The target was a glyoxylase-like metal-dependent hydrolase (beta-lactamase superfamily II) from Ruminococcus, and the starting design was a 69-residue minibinder. The structures and binding outcomes described here were all computed; none was measured.

Target sequence: MIRSSYMGMINYSYIIIDDSTGKVGIIDPSWNSSDLELFLLNTDYKLDAVLLTHSHMDHVCGVDRLIAEYDASVYISAEEARYYDYRCTGQSVFRDHETIILGSLEINCLVTPGHTKGSTCYLVDGALFTGDTLFIEGCGICFGDGADPYEMYRSVQRLKGLDEDIKVFPAHSYGSSFGKTIRELYKSNIYFSIERMDQFVAFRQRANQNNIFDFK

Starting design: MERDIIINLDDPQEEQELHDALDNGRQNEYMHRKVLEKYPDVEGYRAYHVEWKWLGDDKVRARVFFEPQ

Predicted structure:
């Protein structure tokens, strides 16, 4: 896990390592990739994949640097790439339920719209990387082009139905330990406690509309 | 130690304060303050965990867990 900060914003990028093949993937490269680059420079590990949960700038701003230095594929959902016209060299798109191979590891792609049109969670070896769809304490904001709080509700219900021992690793964390299980989130995540869609959507969207920029 | 409080979401200020705390990583600090308003015996403790139960009708129960500071 790599913690990046810029102007008070804190992002977590995640490194996936297949020790059996020496292949490495990174999820949501942000402002600082120095630790990954130093690791790759001093070892025989190779960056093979960049995995994007969605196309917001704070999740993709490190991509161009990495693809200029390394021969890696950049993965993003077809829905995200199409809706926001996201393009980069070496881009590969996937659809819901598809699998990315990283060496011997199988990374399952769960397209979970709501924060953005094609937001994605990546599931590998009981670890779920949720980007801005699901946090330990809540869920991502559903404001802006392509966002939809009704899709967020459905995406969260889908994630609630995963194996209860799966550990959740969000792009942002607000005081809680990383890697809480789905079972633990049933108690600690307020959005997991809201059974009805209309109540979930109302709670997510009851922001003062005149102060929409106060949500982050 | 644990204490329960109910947050009334049809009060726009209470809802906005809760959202600000959730969205900015201040949930435990905020809940300590809210519980202290009703239960002075949590002074000298810190909140470290919160469990939620949706009660319906724009109310949510927060069960706040405390440890000595």
């Amino acid at each position: 896990m790599i913690r990046s900060s810029y102007m008070g914003m804190i992002n977590y990028s995640y490194i996936i390592i297949d020790d059996s093949t020496g292949k490495v993937g990174i999820i949501d490269p942000s402002w600082n990739s120095s630790d990954l680059e130093l690791f790759l420079l001093n070892t025989d590990y190779k960056l093979d994949a960049v995995l994007l949960t969605h196309s917001h700038m704070d999740h993709v701003c490190g991509v161009d640097r990495l693809i200029a230095e390394y021969d890696a594929s950049v993965y993003i959902s077809a829905e995200e790439a199409r809706y926001y016209d996201y393009r980069c060299t070496g881009q590969s798109v996937f659809r819901d339920h598809e699998t990315i191979i990283l060496g011997s590891l199988e990374i399952n792609c769960l397209v979970t719209p709501g924060h953005t049109k094609g937001s994605t969670c990546y599931l590998v070896d009981g670890a779920l990387f949720t980007g801005d769809t699901l946090f330990i304490e809540g869920c991502g904001i559903c404001f802006g082009d392509g966002a939809d709080p009704y899709e967020m509700y459905r995406s969260v219900q889908r994630l609630k139905g995963l194996d209860e021992d799966i550990k959740v690793f969000p792009a942002h964390s607000y005081g809680s330990s990383f890697g809480k299980t789905i079972r633990e989130l049933y108690k600690s995540n307020i959005y997991f406690s809201i059974e009805r869609m209309d109540q979930f959507v109302a709670f997510r969207q009851r922001a003062n509309q005149n102060n929409i920029f106060d949500f982050k | 130690m644990e204490r329960d409080i109910i947050i009334n979401l049809d009060d726009p200020q209470e809802e906005q304060e809760l959202h600000d705390a959730l969205d900015n990583g201040r949930q435990n600090e905020y809940m300590h303050r809210k519980v202290l308003e009703k239960y002075p015996d949590v002074e000298g403790y810190r909140a470290y965990h919160v469990e939620w139960k949706w009660l319906g009708d724009d109310k949510v129960r927060a069960r706040v867990f405390f440890e000595p500071q």

The starting design was modelled against a target surface built from helices and the loops beside them. Binder helix 1 lay along target residues Phe203 to Arg206: Leu18, Leu22 and His19 packed on Phe203, Glu15 paired with Arg206, and Asp23 paired with Arg204. Leu9, in the loop before the helix, also reached Phe203. Binder strand 2 covered a second patch, where Glu51 packed on Lys187, Trp52 on Ser188 and Ile190, and Trp54 on Ser193, Ile194, Gln199 and Phe203. Val60, on strand 3, touched Ile190. This design was the first template.

## Variant 1: p.Glu15Leu, p.Asp23Asn and p.Trp52Tyr

Two mutations removed acids from helix 1: Glu15 had formed a salt bridge with target Arg206, and Asp23 one with target Arg204. The third replaced Trp52 on strand 2, which packed on target Ser188 and Ile190 and shared a backbone-to-backbone hydrogen bond with Lys187.

The combination was expected to weaken binding, so the template was kept. The variant's placement was not predicted with confidence, and its new contacts could not be read. Losing the negative charge of Asp23 opposite Arg204 may have contributed, but the three mutations were not separated.

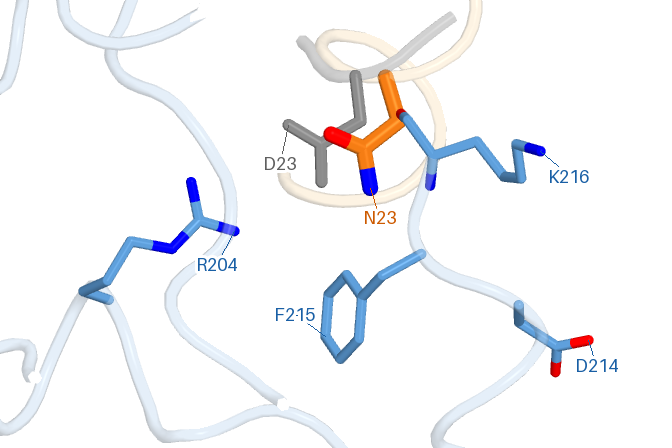
Close-up of p.Asp23Asn, with the variant laid onto the earlier pose, showing the old side chain in gray, the new one in orange and target residues Arg204, Asp214, Phe215 and Lys216 in blue. Here and below, any dashes link polar atoms that lie close in one sampled model; some don't hold up in repeat predictions, and the text doesn't count them.

## Variant 2: p.Glu15Ala, p.Leu22Ala and p.Glu51Met

Glu15 again gave up its place beside target Arg206, this time to alanine. Leu22, which packed on target Phe203 from helix 1, was also cut to alanine. On strand 2, Glu51, which lay against target Lys187, became methionine.

Predicted affinity for this variant went down by a large margin, and the template stood. No reliable pose came with it. Shrinking Leu22 probably removed greasy surface from Phe203, though the share of each mutation remained unknown.

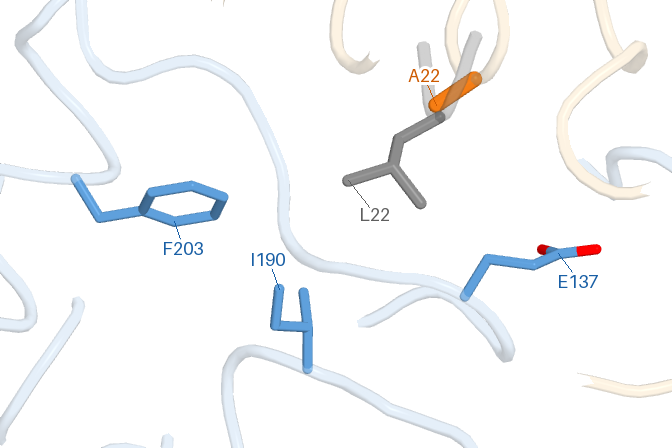
Close-up of p.Leu22Ala, with the variant laid onto the earlier pose, alongside target residues Glu137, Ile190 and Phe203.

## Variant 3: p.Glu15Leu, p.Asn24Thr and p.Trp54Asn

Glu15 was paired with target Arg206. Asn24, on helix 1, made only slight contact with target Tyr174. Trp54, on strand 2, packed on target Ser193, Ile194, Gln199 and Phe203 and hydrogen-bonded to Gln199.

The triple mutant should bind the target far more avidly than the template, according to the predictions, and it became the new template. Leu15 now packed on both Phe203 and Arg206, Thr24 rested on Asn210, and the Asn54 side chain hydrogen-bonded to the backbone of Ser193 while touching Glu195. Gln16 gained contact with Arg206 and a hydrogen bond to the backbone of Ala207. Leu9 moved from Phe203 to Gln199, His19 lost its hydrogen bond to the backbone of Phe203, and Val60 lost Ile190. Replacing bulky Trp54 with a small polar residue may have let the helix settle differently, but no single mutation could be credited.

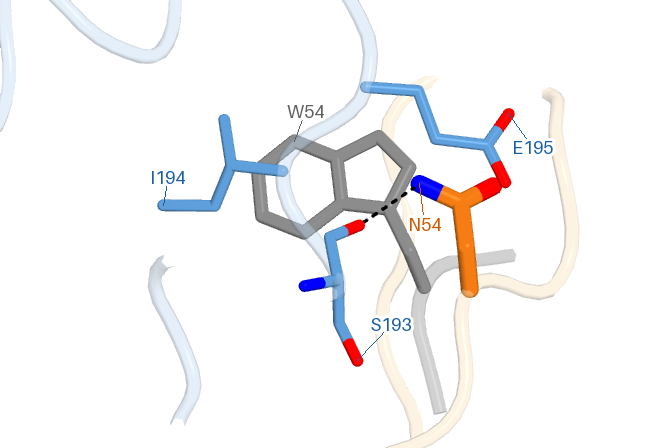
Close-up of p.Trp54Asn, with the old binder laid onto the new pose, near target residues Ser193, Ile194 and Glu195.

## Variant 4: p.Asp20Trp

Asp20, on helix 1, faced the target loop running from Ala207 through Asn208 and Gln209 to Asn210, and made only light contact with it.

Checked in silico, p.Asp20Trp looked like a severe binder downgrade, and the template was unchanged. Trp20 brushed only Asn208. Gln16 lost both Arg206 and the backbone of Ala207, and Thr24 lost Asn210, while His19 gained a hydrogen bond to the backbone of Phe203. A large aromatic ring probably fitted poorly against this polar loop and disturbed its neighbours.

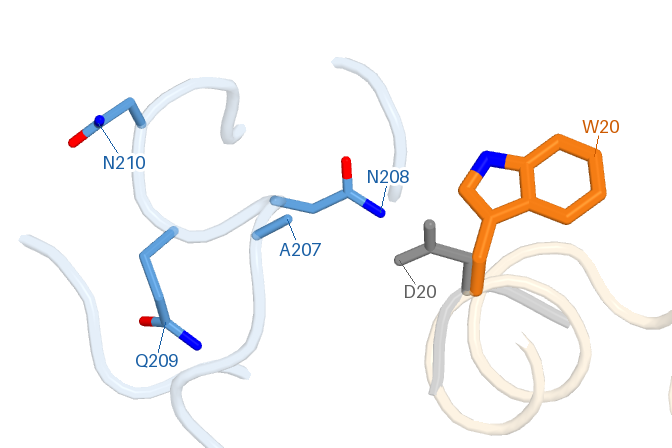
Close-up of p.Asp20Trp beside target residues Ala207, Asn208, Gln209 and Asn210.

## Variant 5: p.Gln16Arg

In the template, the Gln16 side chain packed on target Arg206 and hydrogen-bonded to the backbone of Ala207.

Honestly, the p.Gln16Arg mutant looked like a step backward in the predictions, and it was not carried forward. Arg16 held no steady contact with the target. Leu15 and His19 both lost their packing on Arg206, and Thr24 lost Asn210. Repulsion between the new positive charge and Arg206 is a likely reason.

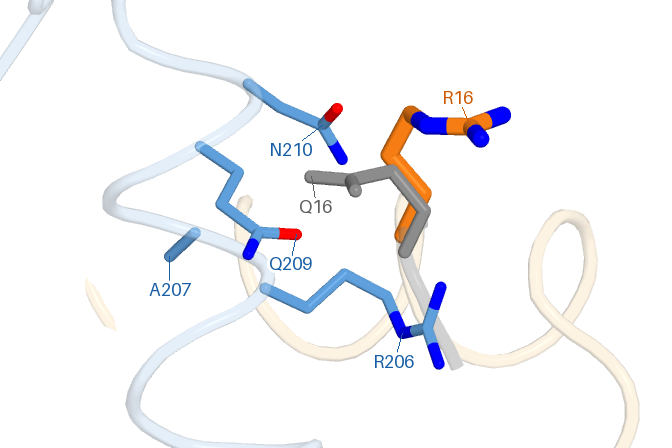
Close-up of p.Gln16Arg with target residues Arg206, Ala207, Gln209 and Asn210.

## Variant 6: p.Trp52Tyr

Trp52 packed on target Ser188 and Ile190. Its backbone hydrogen-bonded to the backbone of Lys187 and also to Ser193.

Swapping in p.Trp52Tyr was predicted to leave the binder a stronger partner for the target, and this variant became the template. Tyr52 kept the packing and the backbone pairing with Lys187 but lost the hydrogen bond to Ser193. The listed contacts therefore did not explain the gain; a smaller aromatic ring with a polar hydroxyl may simply have suited this mixed patch.

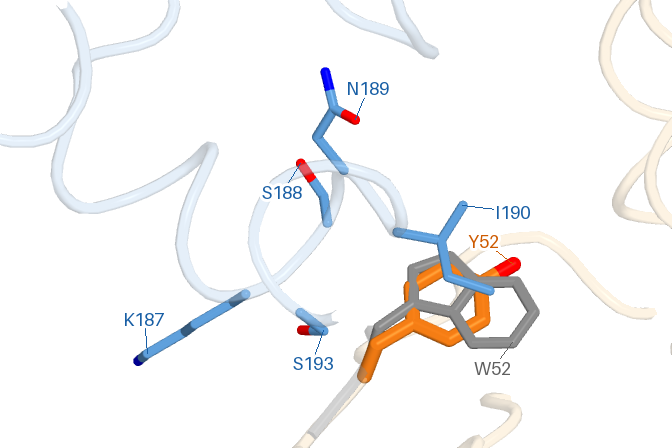
Close-up of p.Trp52Tyr with target residues Lys187, Ser188, Asn189, Ile190 and Ser193.

## Variant 7: p.His19Thr, p.Asp23Lys and p.His49Leu

His19 packed on target Phe203 and Arg206 and hydrogen-bonded to Arg204, the same arginine that Asp23 held through a salt bridge. His49, on strand 2, only grazed target Ser188.

This combination was expected to weaken binding greatly, and the template stayed in place. The pose was too uncertain for its contacts to be read. Lysine in place of Asp23 would have put positive charge near Arg204, a plausible cause of trouble, although the other two mutations may also have mattered.

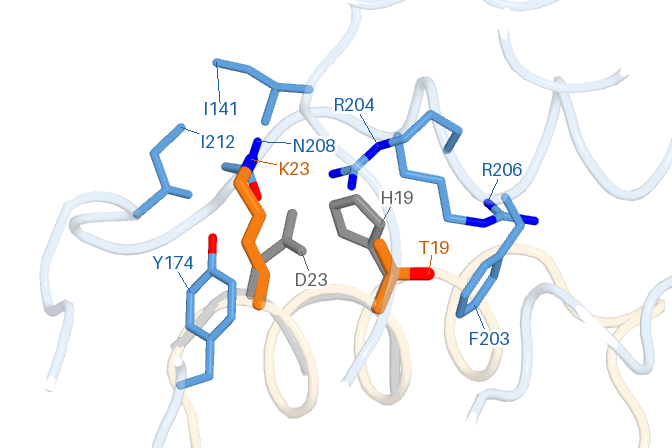
Close-up of p.His19Thr and p.Asp23Lys, with the variant laid onto the earlier pose, near target residues Ile141, Tyr174, Phe203, Arg204, Arg206, Asn208 and Ile212.

## Variant 8: p.Leu15Phe, p.Gln16Asn and p.Glu51Tyr

Leu15 packed on target Phe203 and Arg206. Its neighbour Gln16 lay against Arg206 and hydrogen-bonded to the backbone of Ala207. Glu51, on strand 2, packed on target Lys187.

Predicted affinity for the triple variant dropped steeply, and the template was retained. Its position on the target was again unresolved. Asparagine is shorter than glutamine and may not have reached the loop from position 16, but the mutations were tested only together.

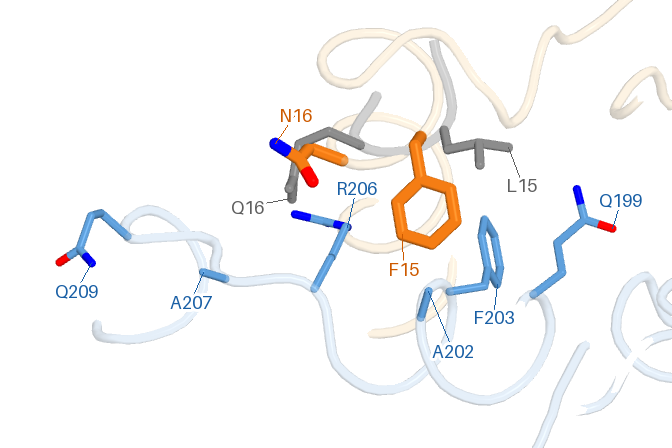
Close-up of p.Leu15Phe and p.Gln16Asn around target residues Gln199, Ala202, Phe203, Arg206, Ala207 and Gln209.

## Variant 9: p.Leu15Ile and p.Asp20Glu

Leu15 packed on target Phe203 and Arg206, and Asp20 packed on target Gln209.

The double mutant should bind the target much less avidly than the template, by the same predictions, and was set aside. Ile15 kept both of its partners, whereas Glu20 found no steady contact. Gln16 exchanged its contacts with Arg206 and the Ala207 backbone for a hydrogen bond to Asn210, and Leu9 lost Gln199. His19 gained packing on Arg204, and the Tyr52 backbone gained a hydrogen bond to Ser193. The disturbed contacts of Gln16 may have outweighed these gains, but which mutation caused them was unclear.

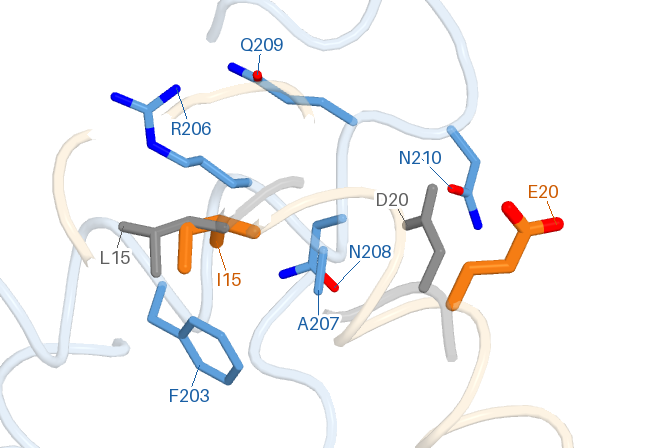
Close-up of p.Leu15Ile and p.Asp20Glu with target residues Phe203, Arg206, Ala207, Asn208, Gln209 and Asn210.

## Variant 10: p.Asp23Asn

This mutation stood alone. Asp23, on helix 1, formed a salt bridge with target Arg204.

Checked in silico, p.Asp23Asn looked like a binder downgrade, and the template was kept. Asn23 made only faint contact with Tyr174, Arg204, Gln209, Asp214 and Lys216. Asparagine is close to aspartate in size but uncharged, so the lost attraction to Arg204 was the likeliest reason.

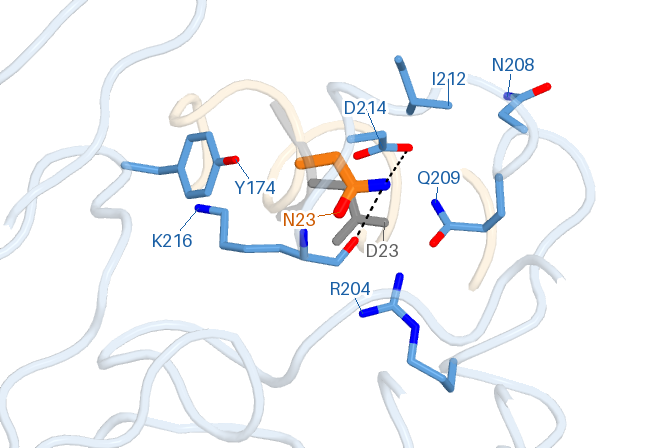
Close-up of p.Asp23Asn among target residues Tyr174, Arg204, Asn208, Gln209, Ile212, Asp214 and Lys216.

## Variant 11: p.Leu15Ile, p.His19Tyr and p.Leu22Gln

All three positions lay on helix 1. Leu15 packed on target Phe203 and Arg206, His19 packed on the same pair and hydrogen-bonded to Arg204, and Leu22 packed on Phe203.

Honestly, this triple mutant looked like a long step backward in the modelling, and the template did not change. No dependable pose was obtained. Glutamine at position 22 would have set a polar group against the Phe203 ring, which may have hurt, though the effects could not be divided.

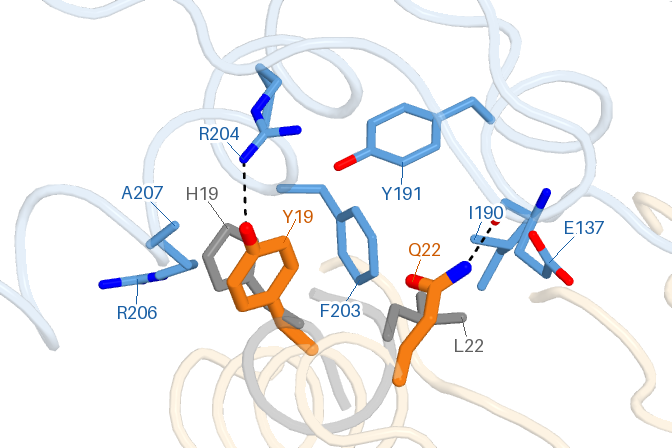
Close-up of p.His19Tyr and p.Leu22Gln near target residues Glu137, Ile190, Tyr191, Phe203, Arg204, Arg206 and Ala207.

## Variant 12: p.Gln16Tyr and p.Asp23Lys

Gln16 packed on target Arg206 and hydrogen-bonded to the backbone of Ala207, while Asp23 kept its salt bridge with target Arg204.

Swapping in both mutations was predicted to leave a far weaker binder, and neither was carried forward. Tyr16 packed on Asn208 instead. Lys23 lightly touched Asn208, Gln209, Asp214 and Lys216, and the Tyr52 backbone gained a hydrogen bond to Ser193. Exchanging a negative for a positive charge near Arg204 may have contributed, but the two mutations were not separated.

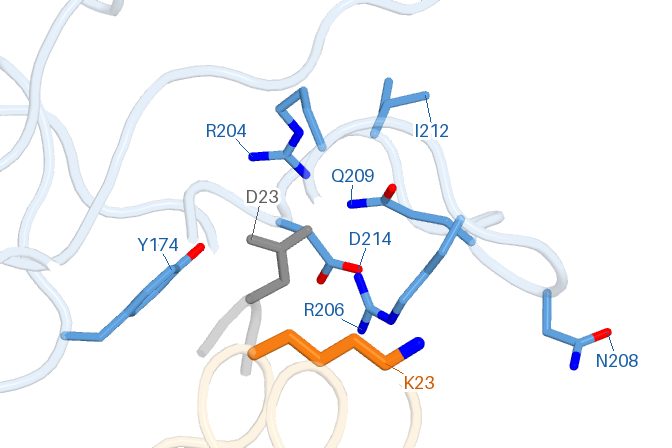
Close-up of p.Asp23Lys with target residues Tyr174, Arg204, Arg206, Asn208, Gln209, Ile212 and Asp214.

## Variant 13: p.Pro12Asp and p.Leu15Met

Pro12, early in helix 1, had only a glancing contact with target Arg206. Leu15 packed on Arg206 and Phe203.

The pair was expected to improve binding, and it became the new template. Asp12 formed a salt bridge with Arg206 and a hydrogen bond to it through its own backbone. Met15 kept both of Leu15's partners, and Gln16 added a hydrogen bond to Arg206. The new negative charge facing Arg206 was a reasonable explanation, but the contribution of Met15 was not isolated.

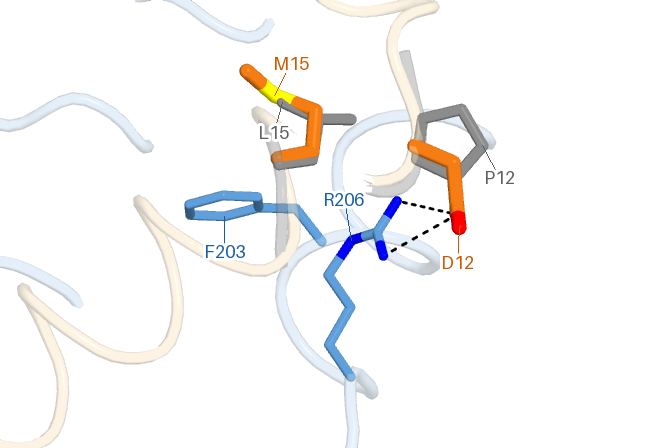
Close-up of p.Pro12Asp and p.Leu15Met with target residues Phe203 and Arg206.

## Variant 14: p.Asp12Glu, p.Asp20Glu and p.Tyr52Phe

Asp12 held target Arg206 by a salt bridge and a backbone hydrogen bond. Asp20 barely met target Ala207, Asn208 and Gln209. Tyr52 packed on target Ser188 and Ile190 and paired with the Lys187 backbone.

Predicted affinity for this variant went down, and the template was unchanged. Glu12 kept the salt bridge but not the backbone hydrogen bond, Glu20 packed on Asn208, and Phe52 kept all of Tyr52's listed contacts. Gln16 lost its packing on Arg206. The longer acid at position 12 may have held Arg206 less well, but the cause could not be assigned to one mutation.

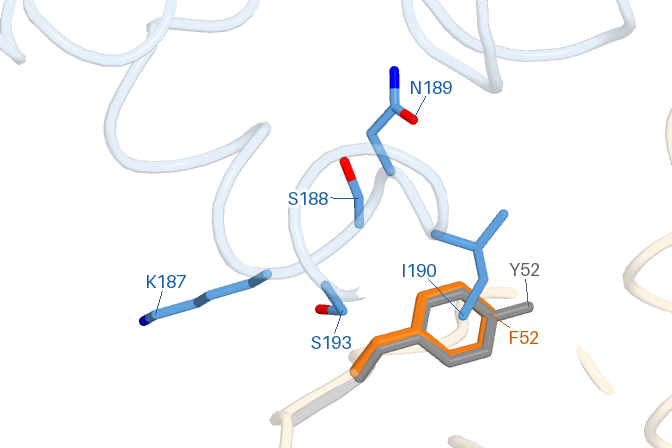
Close-up of p.Tyr52Phe with target residues Lys187, Ser188, Asn189, Ile190 and Ser193.

## Variant 15: p.Asp23Asn

The mutation of variant 10 was repeated in the newer template, which carried Asp12 and Met15. Asp23 still formed its salt bridge with target Arg204.

The p.Asp23Asn mutant should bind the target about as well as the template did, by prediction, and the template was retained. Asn23 formed a hydrogen bond to Asn208. That new polar contact may have offset the lost charge pairing, which would fit the different result in the earlier template.

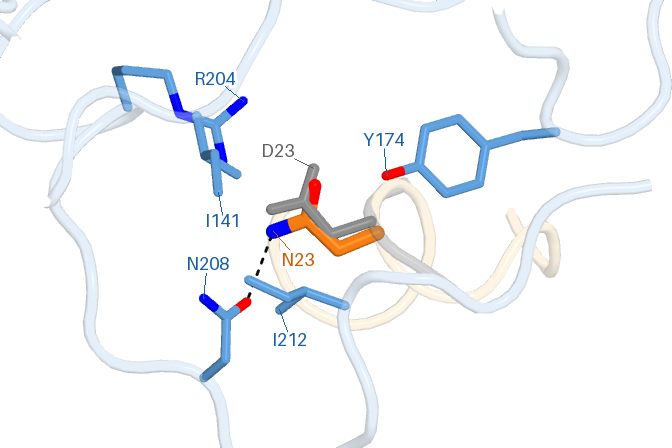
Close-up of p.Asp23Asn in the newer template, near target residues Ile141, Tyr174, Arg204, Asn208 and Ile212.

## The best design and what the target favored

The best design was the template from variant 13. It differed from the start by p.Pro12Asp, p.Glu15Met, p.Asn24Thr, p.Trp52Tyr and p.Trp54Asn, and its predicted improvement over the start was large.

Final design: MERDIIINLDDDQEMQELHDALDTGRQNEYMHRKVLEKYPDVEGYRAYHVEYKNLGDDKVRARVFFEPQ

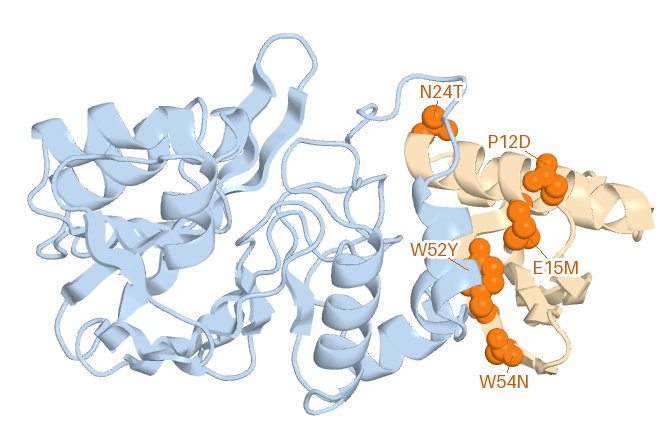
The whole final complex, with the target in pale blue, the binder in pale orange and the side chains that differ from the start as orange spheres.

The predictions favored a helix that covered Phe203 with greasy side chains and met the nearby arginines with acids or neutral polar groups. Leu18 and Leu22 supplied the first; both variants that replaced Leu22 fared much worse, though always with other mutations. Position 15 appeared to suit a flexible hydrophobic residue, leucine or methionine, while isoleucine appeared only in losing combinations. Asp12 was favored opposite Arg206, and Gln16 was best left alone: arginine there failed by itself, and asparagine and tyrosine failed in company.

At position 23, aspartate was the safer choice opposite Arg204. Asparagine cost affinity in one template and was neutral in another, and lysine appeared only in much weaker combinations. Position 20 did not tolerate tryptophan, and glutamate there brought no demonstrated benefit.

On strand 2, tyrosine was favored over tryptophan at position 52, and asparagine at 54 belonged to a strongly improved combination. Glu51, beside Lys187, was replaced only in combinations that did badly. Overall, the predictions advised against adding positive charge near Arg204 and Arg206, trimming the contacts on Phe203, or placing bulky aromatics against the loop from Ala207 to Asn210.